Redesigning an antibody Fv against an HMA2 domain-containing protein

The target is an HMA2 domain-containing protein from Holdemanella: MSSFTIAHDIPGRMRILYGKNKLSSVQGEVLKKDLYAWPMIESVEVINVTGSVLMLYDKAQKGLLLNKLKDLDI

The starting Fv, with heavy (HC) and light (LC) chains each numbered sequentially: VH: EVQLQQSGAELVRPGASVKLSCKASGYTSTNVLFHWVKQTPVHGLEWIGAIKLVNGNTVYNQKFKGKATLTADISSTTAYMELRSLTSEDSAVYFCISTGIRDDIFYWGQGTTLTVSS VL: DIVMTQSPSSLAVSAGEKVTLSCKSSQSLKPIDSPDHILAWYQQKPGLSPTLLIYWATTRYSGVPDRFTGSGSGTDFTLTITSVQAEDLAVYYCKQRLYFLTFGGGTKLEIK

Predicted complex (target, then binder):
């Protein structure tokens, strides 16, 4: 089960922290590519050193986004 | 202003395939999602699926998996839908719809009439 | 899947009358972090593509006459047309966007 915490959360803009471990460059790129593939995601920024992920997304689909994040495996 | 232009009416035989197109103009970003919708008197408006222009990633209504294949060309801002193994039940008006990923406003094409007849 | 149910399926009224169209969803259309319900109303005149009337359940799209009013919350939504005009002959659809897209079956409005 993937573990993340929501660091910042306003409609259409969410920042999450994955694990408390640094992501490798490859892990960060894969995560960004996987998230960016989702239809409700407009943009993704990954900061590898903190495992921080910022998403801009269709605010109407926050429920769908959260469901997909629960199943995400890093 | 965003405008969508769909390809012309199609008359095809059962068993054939057809590829419909939808060209968008007026977008300044590739953060565009294209949807396809089928309209018949019996079922009304049915969502077929969507494709993300920037990377070609798709999501389908399960009912249309295997029937419809969505593709897009980022350079021409054009979405395509191929319908395969056509039967008379595929006769319908097909609409493309576009929206910016985070936008509330959906733009509709003029529709393409598909007639599948022996 | 979110099922959208519209009623009535059709009606005919005289010009100038008030009409009320119903749209019900199988699940709440309220997003987690927003007061606004993700429901849109579309008008489709014969032979044309649907055009947007109302989005976010109550927000009138630019250029739409104020005789068109959207209301409702949760799972129950209404489109009201005050003083119906001949040009309002159309089928009216509701649409949700919370989980993919789902449309209601439509309400056909005829003017006597």
């Amino acid at each position: 089960m993937s573990s993340f915490t929501i660091a910042h959360d306003i409609p259409g803009r969410m920042r999450i922290l994955y694990g408390k471990n640094k992501l490798s460059s490859v892990q960060g790129e894969v995560l960004k590519k996987d998230l960016y593939a989702w239809p409700m995601i407009e943009s993704v920024e990954v900061i590898n050193v903190t495992g921080s992920v910022l998403m801009l997304y269709d605010k109407a689909q926050k429920g769908l986004l959260l469901n997909k994040l629960k199943d995400l495996d890093i | 202003e965003v405008q969508l232009q769909q390809s012309g009416a199609e008359l095809v035989r059962p068993g054939a395939s057809v590829k419909l197109s939808c060209k968008a103009s007026g977008y300044t970003s590739t953060n565009v999602l294209f949807h396809w919708v089928k309209q018949t008197p019996v079922h009304g408006l049915e969502w077929i699926g969507a494709i993300k222009l920037v990377n070609g990633n798709t999501v389908y209504n399960q009912k249309f998996k295997g029937k419809a294949t969505l593709t897009a060309d980022i350079s021409s801002t054009t979405a395509y839908m191929e319908l395969r193994s056509l039967t008379s039940e595929d006769s319908a008006v097909y609409f493309c719809i576009s929206t910016g990923i985070r936008d509330d406003i959906f733009y509709w094409g003029q529709g393409t009439t598909l007639t599948v007849s022996s | 899947d979110i099922v959208m149910t519209q009623s009535p399926s059709s009606l005919a009224v005289s010009a100038g009358e008030k009409v009320t169209l119903s749209c019900k969803s199988s699940q709440s259309l309220k997003p987690i972090d927003s007061p606004d319900h993700i429901l849109a109303w579309y008008q489709q005149k014969p032979g044309l593509s649907p055009t947007l009337l109302i989005y976010w359940a109550t927000t009138r799209y630019s250029g739409v006459p104020d005789r068109f009013t959207g209301s409702g919350s949760g799972t129950d939504f209404t489109l009201t047309i005050t003083s119906v005009q001949a040009e309002d002959l159309a089928v009216y659809y509701c649409k949700q966007r919370l989980y993919f897209l789902t449309f209601g079956g439509g309400t056909k409005l005829e003017i006597k």

Every structure and every effect on binding described here is computed rather than measured.

The first variant, HC I101T with LC R97V, is expected to be a weaker binder than the start. Originally, HC Ile101 rests against target Met40 and Glu42, and LC Arg97 forms a salt bridge with target Asp58. Threonine offers less hydrophobic surface and valine has no charge, so either could be responsible. The variant cannot be placed reliably on the target.

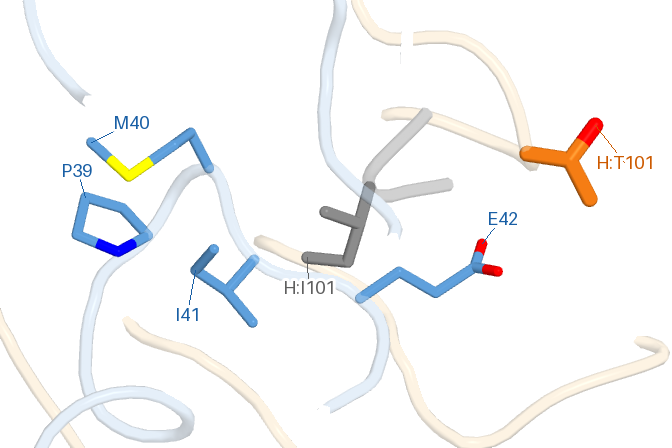
HC I101T overlaid on the earlier pose near target Met40 and Glu42, with the old side chain gray, the new one orange and target residues blue. In every panel, a dashed line is a polar contact in that particular model; the discussion ignores those that don't recur across predictions.

HC N57A with LC I38V/R97N is predicted to impair binding. In the start, HC Asn57 touches target Ala37 and LC Ile38 touches target Ala60. Both side chains shrink, and a neutral asparagine cannot replace the salt bridge to target Asp58. With no dependable pose, the new contacts are unknown.

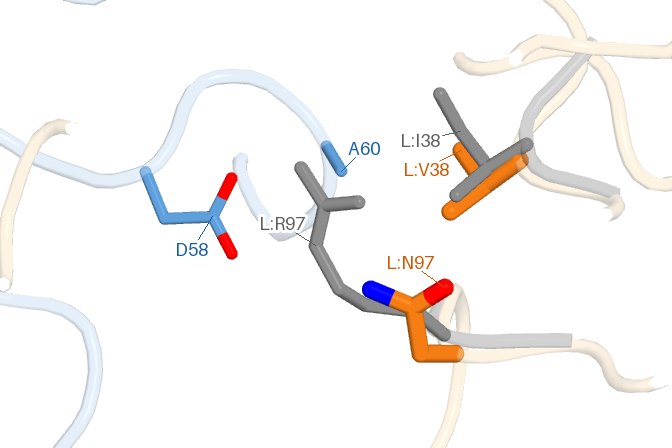
LC I38V/R97N overlaid on the earlier pose, with target Asp58 and Ala60.

For HC L33F/K52W with LC D33N, the predicted effect is negative. HC Lys52 normally hydrogen bonds to the backbone of target Tyr36, Trp38 and Ile41, an arrangement a bulky indole is unlikely to reproduce. The other changes enlarge the side chain against target Pro39 and neutralize the partner of target Lys62. No convincing pose emerges to show which matters most.

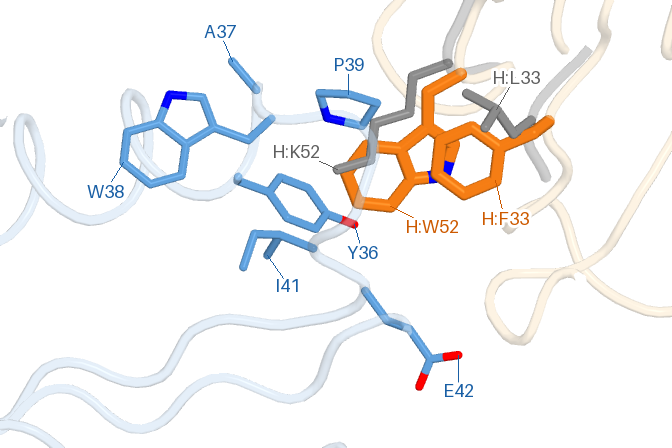
HC L33F/K52W overlaid on the earlier pose, beside target Tyr36 through Glu42.

The modelled interaction gets weaker with HC L33Q/R102L plus LC P31G. In the start, HC Arg102 hydrogen bonds to the backbone of target Gly12 and Tyr57, lies against target Leu56 and pairs with target Glu42. Leucine can do none of the polar work. Glutamine may also suit target Pro39 less well, and glycine may loosen the first LC loop, but the resulting pose is uncertain.

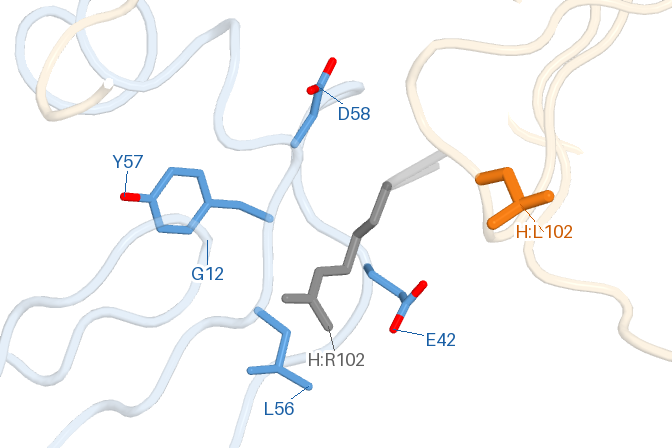
HC R102L overlaid on the earlier pose, with target Gly12, Glu42, Leu56 and Tyr57.

LC I38V alone is predicted to improve binding and becomes the running best. Valine keeps the contact with target Ala60, which LC Trp56 now reaches too. LC Asp33 stops packing against target Lys62 but retains their salt bridge. The smaller side chain plausibly lets the light chain settle around the alanine, and the earlier setback involving this change probably came from its companions.

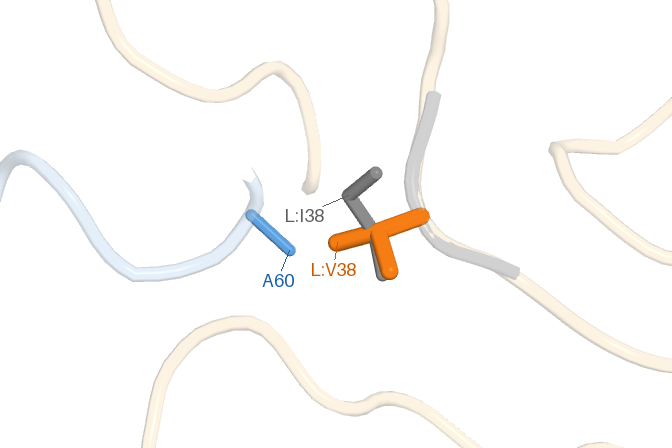
LC I38V next to target Ala60.

HC D103S leaves predicted binding about the same and is not kept. Although the position lies in CDR-H3, neither aspartate nor serine makes lasting contact with the target, which likely explains why removing the charge matters so little.

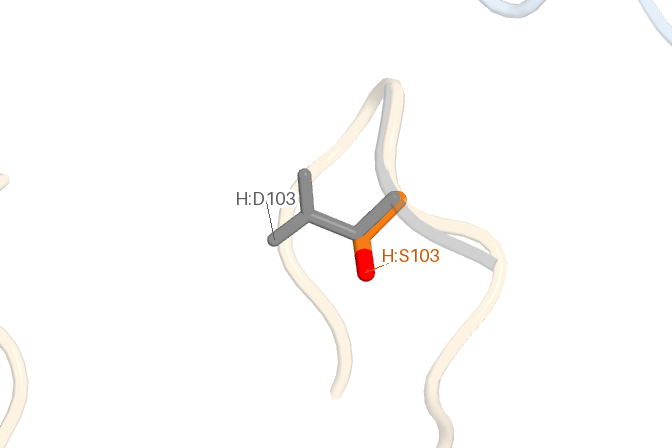
HC D103S, with no target residue near enough to draw.

HC N31I with LC I32K/R97S is expected to be a weaker binder than the running best. The Fv adopts a different pose, in which HC position 31 has left target Glu42 and LC position 32 has left target Lys62 and Gly63. LC Ser97 makes a backbone hydrogen bond with target Ser25, whereas the arginine engaged target Asp58 and Ala60. Losing that salt bridge and putting a lysine near target Lys62 could both disfavor the original arrangement.

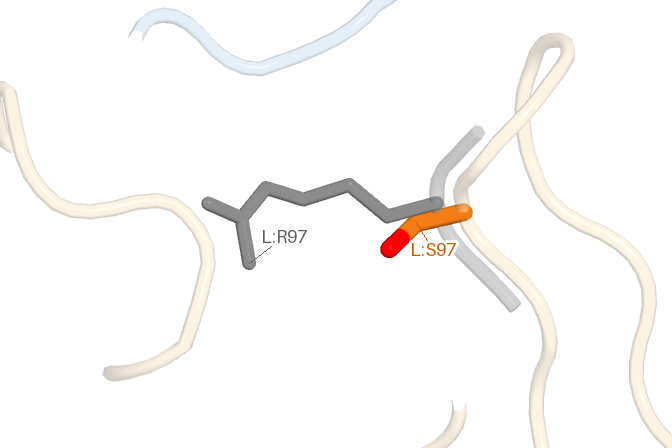
LC R97S, with the earlier binder overlaid on the new pose and no target residue drawn.

With LC D33Y/W56F, the predicted effect is strongly negative. Tyrosine cannot supply the charge that LC Asp33 offers target Lys62, and phenylalanine has less surface than LC Trp56 to lay over target Lys59 and Ala60. These are inferences from the old contacts, since the variant has no trustworthy placement.

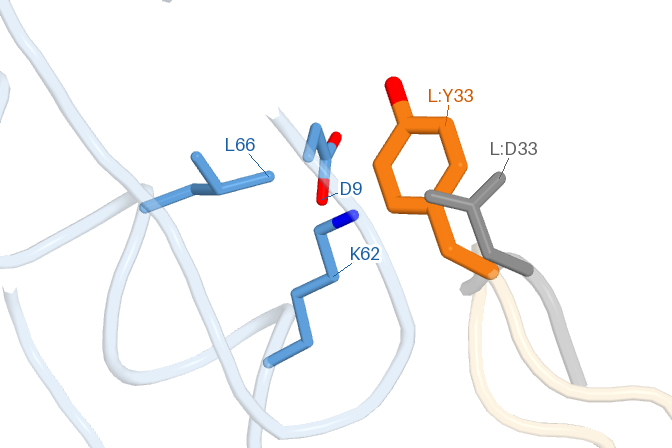
LC D33Y with target Asp9, Lys62 and Leu66.

The modelled interaction is essentially unchanged by LC Y99W, so tyrosine stays. Tryptophan preserves this CDR-L3 position's contact with target Leu64 and extends to target Asn67. There appears to be room for a larger ring, but the added contact brings no evident benefit.

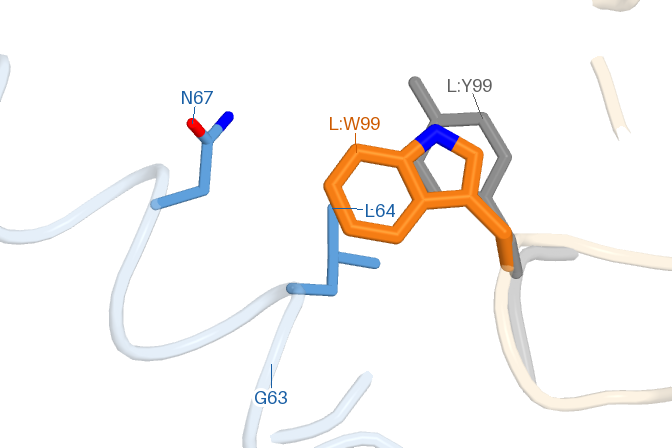
LC Y99W with target Gly63, Leu64 and Asn67.

HC I101W with LC D33I is predicted to impair binding severely. In the running best, HC Ile101 fits against target Met40, Ile41 and Glu42, where tryptophan may be too large. Isoleucine at LC position 33 meanwhile deprives target Lys62 of its charged partner. The complex is too uncertain to separate these effects.

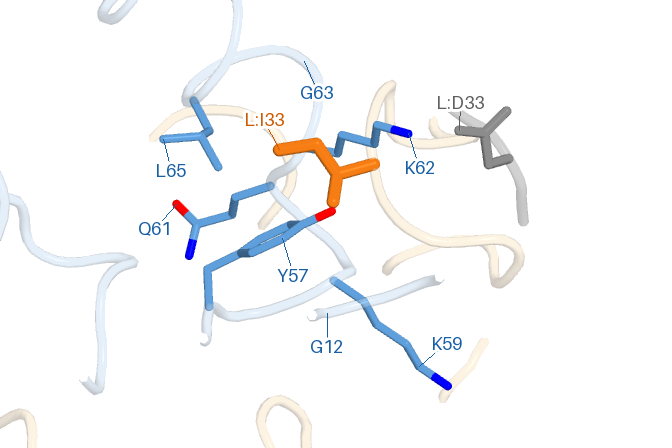
LC D33I overlaid on the earlier pose, near target Lys59, Gln61, Lys62 and Gly63.

HC K52M with LC W56Y is expected to be a much weaker binder. Methionine resembles lysine in shape but lacks the ammonium group that donates hydrogen bonds to the backbone of target Tyr36, Trp38 and Ile41. That is a likely cause, though the smaller ring facing target Lys59 and Ala60 may contribute. No reliable pose is available to check.

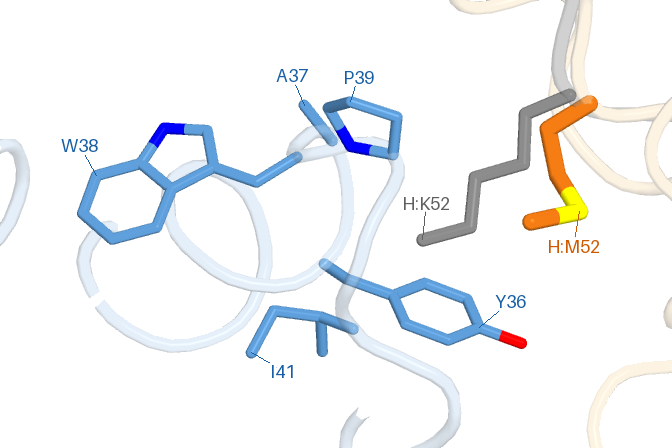
HC K52M overlaid on the earlier pose, with target Tyr36, Trp38 and Ile41.

LC D33K on its own makes the modelled interaction far weaker. The aspartate sits near target Asp9, a like charge, so a lysine might seem attractive. However, the reversal also turns the salt bridge with target Lys62 into a potential repulsion, and the Fv no longer finds a well-defined pose. Pairing with target Lys62 seems to outweigh any strain from target Asp9.

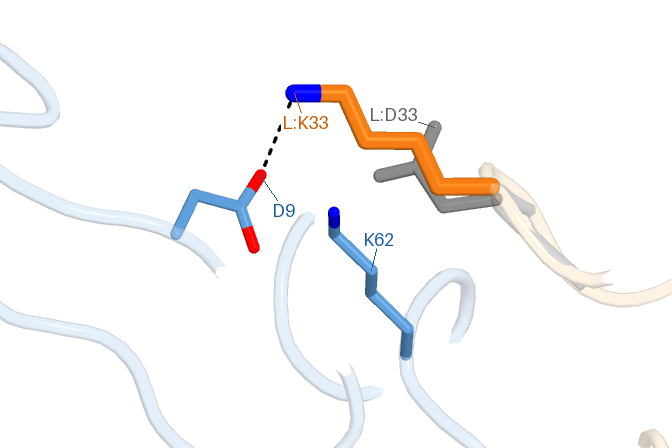
LC D33K with target Asp9 and Lys62.

The predicted effect of HC K52R/N55L with LC Y99F is negative. HC Arg52 keeps the backbone bonds to target Tyr36 and Ile41 and makes further contact with that tyrosine, but misses target Trp38. HC Leu55 merely leans on target Tyr36, where asparagine bonded to its backbone. LC Phe99 still meets target Leu64, while LC Arg97 slips off target Ala60. The lost backbone bonds are a plausible explanation.

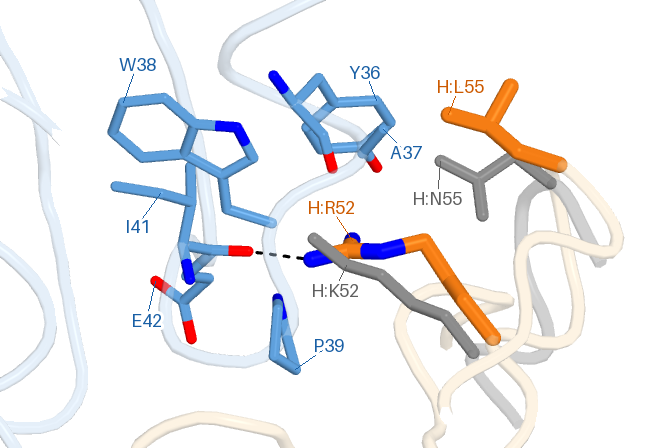
HC K52R/N55L beside target Tyr36 through Glu42.

LC T58S/L98A/F100Y is expected to be a stronger binder, and all three changes join LC I38V in the running best. LC Phe100 only grazed target Gln61, whereas the tyrosine sits against target Leu64. LC position 98 stays marginal, and LC position 58 has no persistent contact either way. The new packing may drive the gain, even as HC Ile101 loses touch with target Ile41, but no change is tested separately.

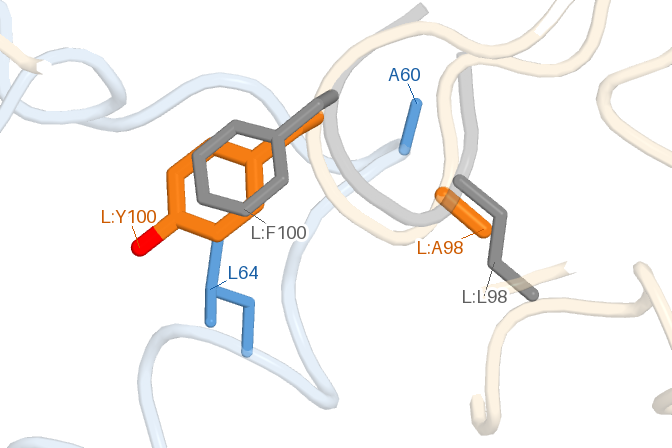
LC L98A/F100Y with target Ala60 and Leu64.

HC K52R with LC Y99M is predicted to impair binding greatly. This time arginine bonds to the backbone of target Trp38 and Ile41 but only rests against target Tyr36, and HC Asn55 loses its own bond to that residue. Methionine hardly reaches target Leu64, which the tyrosine covered. Both the disturbed hydrogen bonds and the missing ring may matter.

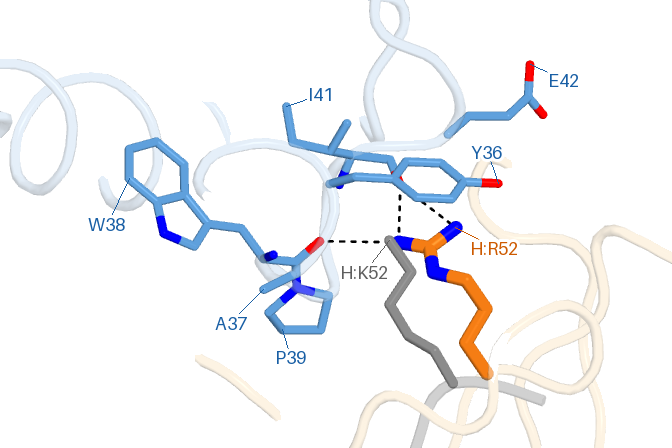
HC K52R beside target Tyr36 through Glu42.

With HC T99K and LC P31V the modelled interaction gets stronger, and both are carried forward. HC Thr99 had no stable contact, but the longer, positive lysine reaches target Asp58, adding a salt bridge alongside that of LC Arg97. LC Val31 touches target Ala60 as proline did. Elsewhere, HC Ile101 regains target Ile41, LC Ile32 picks up target Gly63, and LC Arg97 adds a backbone hydrogen bond with target Gln61. The new charge pair is an appealing explanation, though replacing proline may also help the loop settle.

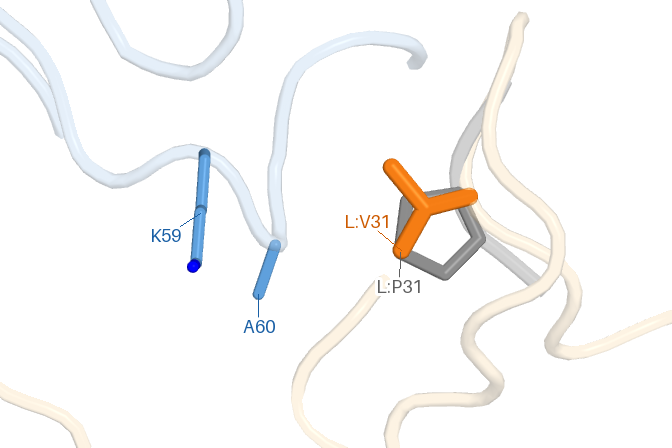
LC P31V with target Lys59 and Ala60.

For HC N31F with LC I32P/D33F, the predicted effect is sharply negative. HC Phe31 still meets target Glu42, and LC Pro32 adds target Leu66 to that position's contacts, but LC Phe33 only brushes target Lys62, without a salt bridge. HC Ile101 also loses target Met40 and Ile41, and HC Arg102 loses its bond to target Gly12. Extra packing by LC Val31 and LC Tyr99 apparently cannot compensate.

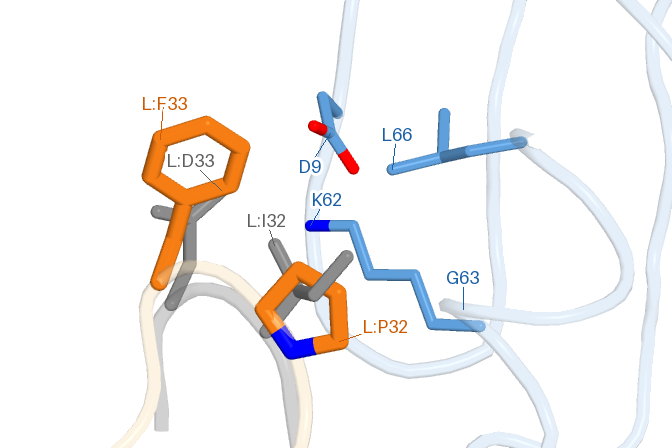
LC I32P/D33F with target Asp9, Lys62, Gly63 and Leu66.

The best design overall carries HC T99K and LC P31V/I38V/T58S/L98A/F100Y. It has a confidently modelled interface and is expected to be a much stronger binder than the start: VH: EVQLQQSGAELVRPGASVKLSCKASGYTSTNVLFHWVKQTPVHGLEWIGAIKLVNGNTVYNQKFKGKATLTADISSTTAYMELRSLTSEDSAVYFCISKGIRDDIFYWGQGTTLTVSS VL: DIVMTQSPSSLAVSAGEKVTLSCKSSQSLKVIDSPDHVLAWYQQKPGLSPTLLIYWASTRYSGVPDRFTGSGSGTDFTLTITSVQAEDLAVYYCKQRAYYLTFGGGTKLEIK

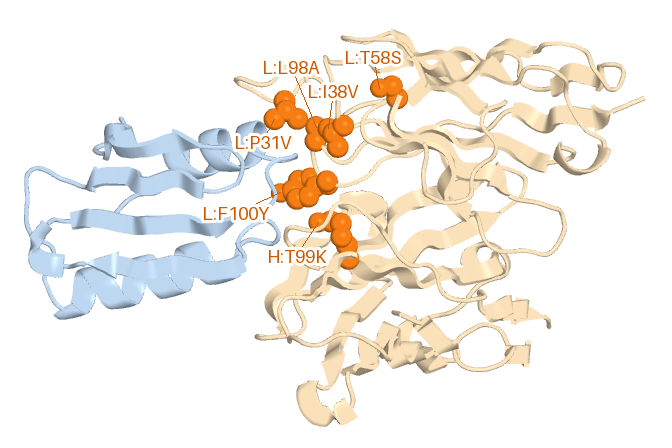
The final complex, with the target pale blue, the binder pale orange and side chains that differ from the start as orange spheres.

For this target, the predictions favor matched charges: LC Arg97 and HC Lys99 facing target Asp58, and LC Asp33 facing target Lys62. They also favor hydrogen bond donors for the target's exposed backbone, with HC Lys52 and HC Asn55 along the stretch from target Tyr36 to Ile41, and HC Arg102 at target Gly12.

Around these polar contacts, the preferred packing uses valines at LC positions 31 and 38 against target Ala60, LC Trp56 over target Lys59 and Ala60, and aromatic rings at LC positions 99 and 100 against target Leu64. Medium-sized aliphatic residues fill out the surface, with HC Leu33 on target Pro39, HC Ile101 on target Met40 through Glu42, and LC Ile32 on target Lys62 and Gly63.

The clearest thing to avoid is a positive charge at LC position 33. Neutralizing that position, or replacing HC Lys52 (even with arginine), HC Ile101, HC Arg102, LC Trp56 or LC Arg97, also goes with weaker predicted binding, although that evidence comes only from combined changes.